# Side-chain swaps in a minibinder against ribosomal protein uL6

The binder covered a largely helical surface of large ribosomal subunit protein uL6, bordered by strands and a loop, where nonpolar side chains lay among many charged ones. The binder was a helical protein of 64 residues.

Target sequence: MKVEKLEDKTSIPEGVNLSYEGGIVKVTGPKGEVTKKMFYPGMKIEVTDGEVVISYEKATKREKKMIFTYTAHIKNMFKGVTEGHKYELKICSGHFPMNVAVSGDTLTVKNFIGEKVPRTLKLKNGVDVKVNGDIIIVENINKELAAQTAADIETITKRKGFDTRIFQDGIYIISKDGKSMGN

Starting binder sequence: EEYPYYDADGNPISLDDYLFLEAAFDAYLDDGDDGEEFQEILEFFDDEEEGRQAFRRFRRMRER

The two are predicted to dock like this:
Amino acid sequence: MKVEKLEDKTSIPEGVNLSYEGGIVKVTGPKGEVTKKMFYPGMKIEVTDGEVVISYEKATKREKKMIFTYTAHIKNMFKGVTEGHKYELKICSGHFPMNVAVSGDTLTVKNFIGEKVPRTLKLKNGVDVKVNGDIIIVENINKELAAQTAADIETITKRKGFDTRIFQDGIYIISKDGKSMGN
Amino acid sequence: EEYPYYDADGNPISLDDYLFLEAAFDAYLDDGDDGEEFQEILEFFDDEEEGRQAFRRFRRMRER
């Protein structure tokens, strides 16, 4: 196999700082600070001239995969500390109007398909969850927390087994960071 | 603080694999499974079908 150095460069946004020590990437910006463990033996993560440079000497396919992965997550961290990560979910109900409310650290879904016992979810600390009409908004500077919380909420109304071939009553993610996921 | 990562079948996933599959899922959501970025991700697997299966297990964990 041919051995070659592989390198990827990503510009650091204005107002953002990235440091890498002890295998941990720390990104600081206007909205706060996020950290993520990123350690791979022989991988170099360096800041030069307002760019983060990820490189590996004698890279194989595995290291190419890891450079791609780290670059993607660093970009998410930059977005998190500048704009935040925002997920939107749609409350879809037909015959049985669903009531979704957040009280303290608990999201409650009442009257899902006529159910008499409410479904509840304990929300993760630090994640902002708001219900605005038939839209649930989930925000956090940490993409993993925002994404996991949105997925947890979507799962509340998930029913096991085969469903019909058309849209069902439930709560569905419709947007990630302004990118529509369809209706 | 540290929590385990698991696929849809309950198998543990290393941090590196979880991070990779998470990036792959984002690319899939942006462009679909025939998008340029997602196709590049499949090239990281030794076998394209194995890659598609690993991604389907991860997608099931995230979606269902």

All structures and binding effects described here came from computational prediction, not from experiments. Each candidate was made from the best design up to that point, called the working design, and compared with it.

## 1. Y18->H

Swapping Y18->H in binder helix 1 left predicted binding about the same. Neither ring made steady contact with the target, which may explain the tolerance, although the binder shifted and lost packing against target K36 and K37. The swap was not kept.

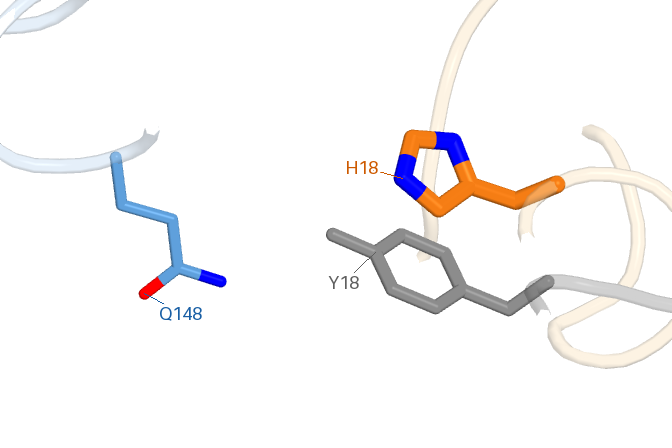
Y18->H near target Q148, with the old side chain in gray, the new one in orange and the target in blue. Here and below, any dashes link polar atoms that lie close in one sampled model; the text goes by what most predictions agree on, which may be fewer bonds.

## 2. D16->G + F44->M

With D16->G + F44->M, predicted binding was weaker, and the pair was dropped. Binder D16 in helix 1 had rested against target M66, and binder F44 in helix 2 against target K64, K65 and F68. The candidate could not be placed reliably. Glycine removes a side chain and tends to loosen helices, while methionine lacks a flat ring, so either could have been responsible.

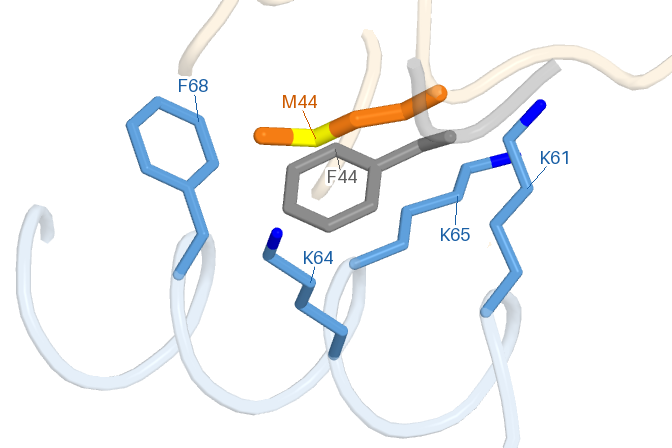
F44->M with target K61, K64, K65 and F68.

## 3. A23->L + D26->I

The helix 1 swaps A23->L + D26->I strengthened predicted binding and gave a new working design. Binder A23 had only grazed target H73, whereas leucine lay against target T69, A72 and H73. At binder position 26, marginal contact with target N76 and K143 became packing against K143. Both nonpolar side chains probably filled space better, though their contributions were not separated.

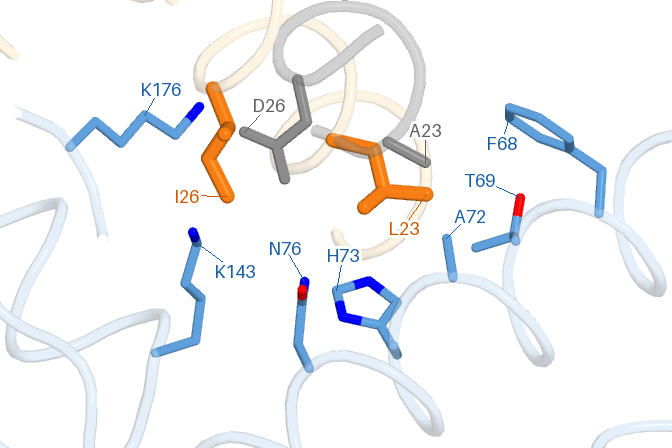
A23->L + D26->I with target T69, A72, H73, N76 and K143.

## 4. F20->H + F25->Y

F20->H + F25->Y, also in helix 1, made predicted binding stronger, and both were carried forward. Binder F20 had leaned on target K65. Histidine instead packed against target M66 and T69 and hydrogen-bonded to T69 and the K65 backbone. The ring at binder position 25 moved from target A151 to E144 and gained a hydrogen bond to target Q148.

Rings bearing polar groups may suit these partly polar sites. However, the binder also shifted, gaining contacts with target M38 and F39 and losing a salt bridge to target K65, among other changes.

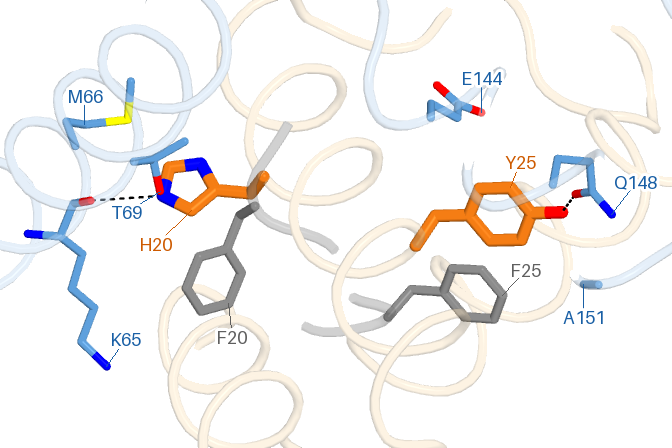
F20->H + F25->Y with target K65, M66, T69, E144, Q148 and A151.

## 5. D16->Q + E22->Y

The candidate carrying D16->Q + E22->Y had far weaker predicted binding and was set aside. In the working design, these helix 1 acids formed salt bridges, D16 with target R62 and E22 with target K36. Removing both charges may explain why no dependable binding position emerged, even though binder E22 had sat near the like charge of target E144.

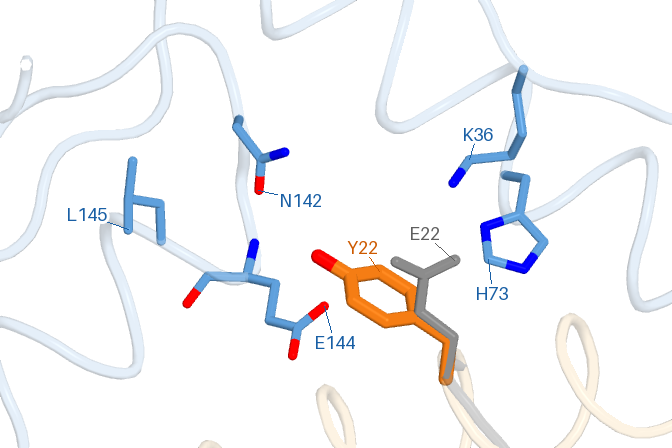
E22->Y, overlaid on the earlier design's pose, with target K36, H73 and E144.

## 6. I26->Q

After I26->Q, predicted binding was much weaker, so isoleucine stayed. It had packed against target K143 and E144, and with glutamine the arrangement of the complex became uncertain. The hydrocarbon stems of those charged residues may favor a nonpolar partner, at least in this working design, since the start had accommodated aspartate here.

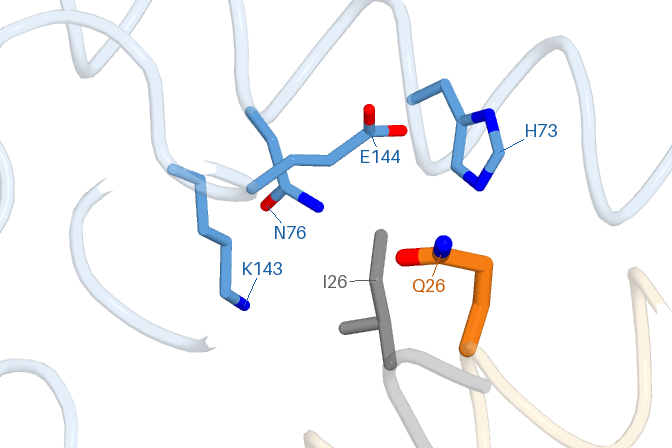
I26->Q with target H73, N76, K143 and E144.

## 7. L15->F + L19->V

Combining L15->F + L19->V in helix 1 weakened predicted binding sharply, and neither was kept. Binder L15 had touched target K37 and F39, while binder L19 nestled among target K36, M38, Y70 and H73. No reliable placement was found for the candidate. Valine is shorter and less suited to helices, and phenylalanine is bulkier, so either might have spoiled the fit.

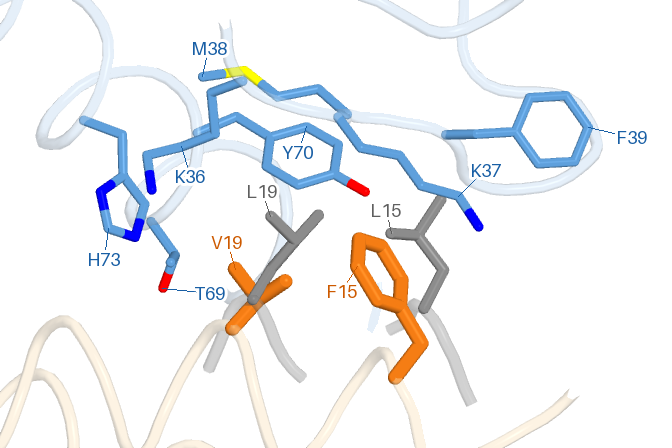
L15->F + L19->V with target K36, K37, M38, F39, Y70 and H73.

## 8. D33->E

D33->E, in a binder loop, gave stronger predicted binding and joined the working design. Neither acid contacted the target steadily. Elsewhere, binder H20 traded its backbone hydrogen bond with target K65 for packing, and binder F44 left target R62 and M66 for F68. These contacts did not clearly explain the gain.

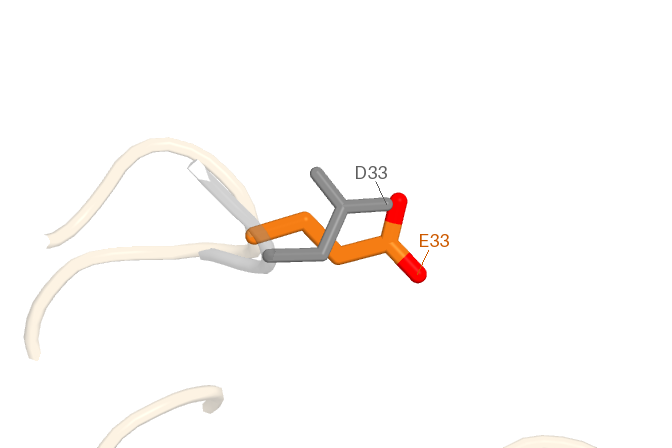
D33->E, with no target residue close enough to draw.

## 9. L15->Q

Predicted binding was essentially unchanged by L15->Q, and leucine was retained. Glutamine still lay against target K37 but lost F39, and binder L19 lost target M38. Those two contacts therefore seemed dispensable here.

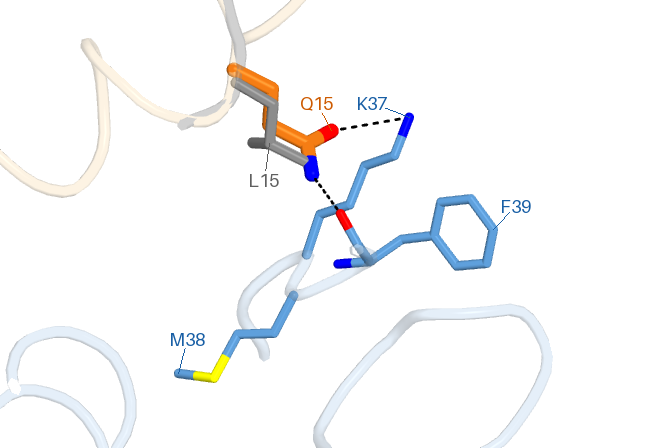
L15->Q with target K37, M38 and F39.

## 10. D16->E

D16->E strengthened predicted binding and was adopted. In the working design, aspartate touched target Y40 and M66 but no longer formed its salt bridge with target R62. Glutamate packed against target M66 and R62 and restored that bridge. Its extra methylene group probably brought the charge within easier reach of the arginine.

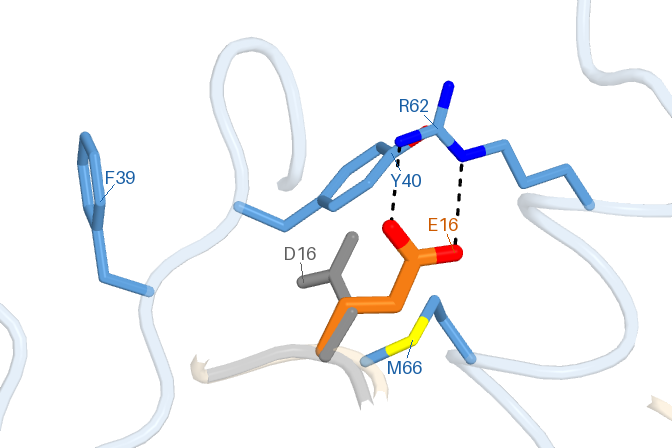
D16->E with target F39, Y40, R62 and M66.

## 11. H20->Q + R62->A

For H20->Q + R62->A, predicted binding was far weaker, and the working design stood. Glutamine kept the hydrogen bond and packing with target T69 but lost target K65 and M66. The binder's own R62, in helix 3, had formed a salt bridge with target E144, which alanine scarcely reached. The lost ring, the lost charge or both could account for the decline.

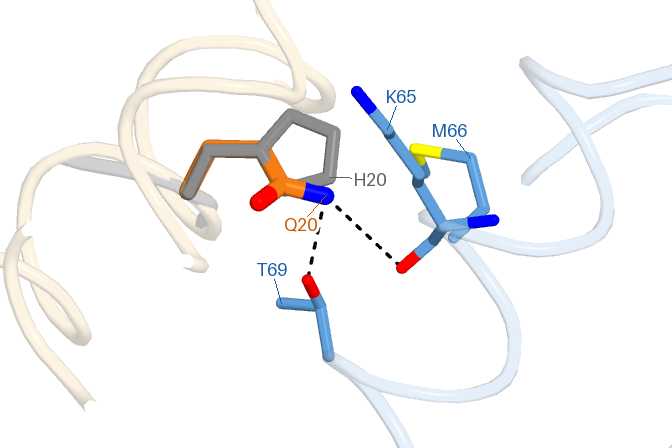
H20->Q with target K65, M66 and T69.

## 12. D30->Y

The helix 1 swap D30->Y greatly weakened predicted binding and was discarded. Aspartate had made a salt bridge with target K143, a hydrogen bond to target Y87 and a backbone hydrogen bond with target K176. Tyrosine replaced these with packing against target Y87, I173, K176 and M181, while binder L15, H20 and L23 each lost some packing. The added bulk apparently could not substitute for the polar network.

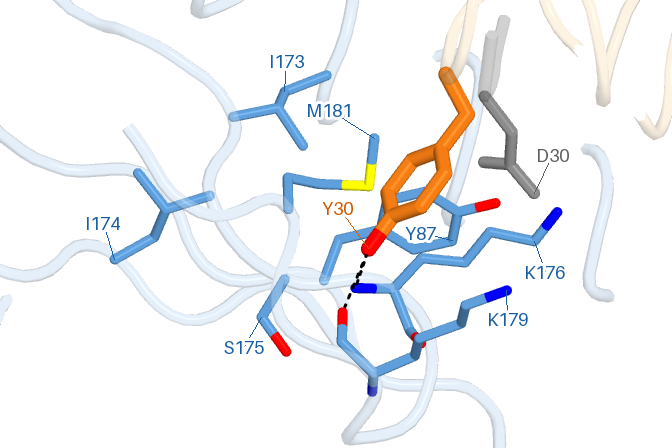
D30->Y with target Y87, I173, K176 and M181.

## 13. L23->E + R62->Y

L23->E + R62->Y produced much weaker predicted binding and went no further. Binder L23 had sat among target F68, T69, A72 and H73, where burying a charge would probably be costly. Tyrosine at binder position 62 also removed the charge that paired with target E144. The candidate had no trustworthy placement, and the two effects could not be separated.

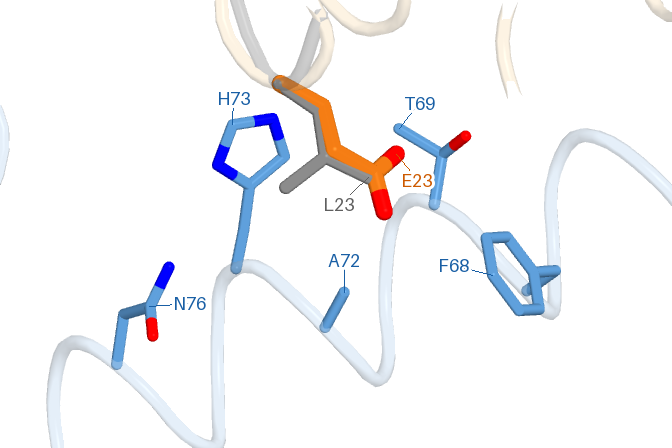
L23->E, overlaid on the earlier design's pose, with target F68, T69, A72 and H73.

## 14. L29->I + F44->Y

With L29->I + F44->Y, predicted binding became far weaker, so both were left out. In binder helix 1, isoleucine kept target A147 but exchanged Q148 for A151. In helix 2, tyrosine hydrogen-bonded to target R62 and lost target F68, while binder E16 lost its salt bridge to that same arginine. The new hydroxyl may have competed for it, though isoleucine's different branching could also have contributed.

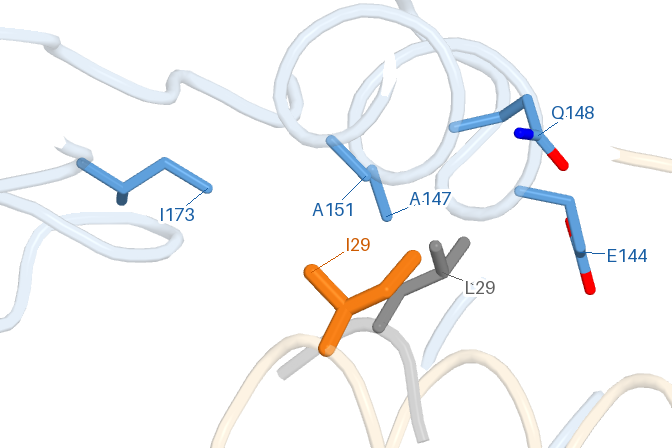
L29->I with target E144, A147, Q148 and A151.

## 15. L19->S

L19->S led to weaker predicted binding and was not adopted. Serine preserved the backbone hydrogen bond with target H73 but lost leucine's packing against target K36, M38, Y70 and H73. Binder E22 also lost packing against H73, and binder L29 its backbone hydrogen bond with target K176. A small polar side chain probably left this partly aromatic site underfilled.

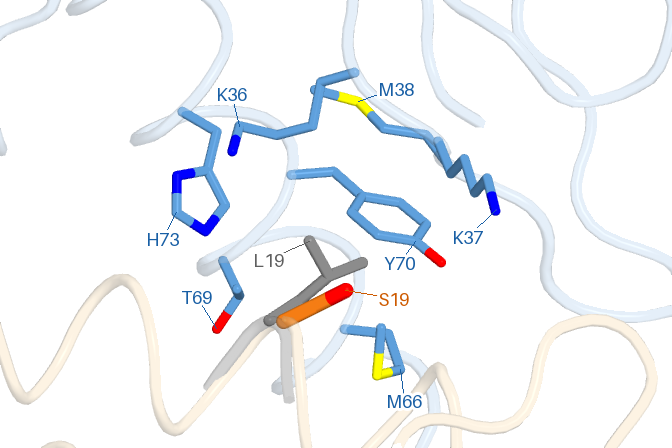
L19->S with target K36, M38, Y70 and H73.

## The best design and what the predictions favored

Candidate 10 was the best overall, with far stronger predicted binding than the start and a confidently modelled interface. It carried D16->E + F20->H + A23->L + F25->Y + D26->I + D33->E.

Final binder sequence: EEYPYYDADGNPISLEDYLHLELAYIAYLDDGEDGEEFQEILEFFDDEEEGRQAFRRFRRMRER

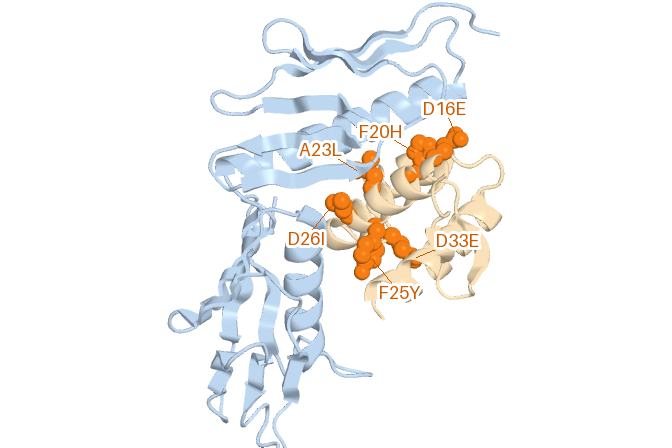
The final complex, with the target in pale blue, the binder in pale orange and side chains that differ from the start as orange spheres.

Binder helix 1 carried most of the interface. The predictions favored sizeable aliphatic side chains at binder L19, L23 and I26, and rings capable of hydrogen bonding at H20 and Y25, which were introduced together. They also favored acids facing basic residues: binder E16 opposite target R62, and binder D30 opposite target K143. Glutamate was preferred at binder position 33 for no evident reason, while positions 15 and 18 each tolerated a polar swap.

Binder E22 and R62 supplied further salt bridges, and L29 and F44 further packing. Keeping them appeared prudent, although they were changed only in paired swaps. The predictions argued against putting polar side chains in the aliphatic sites, trading salt bridges for bulk, and assuming that similar side chains were interchangeable at this interface.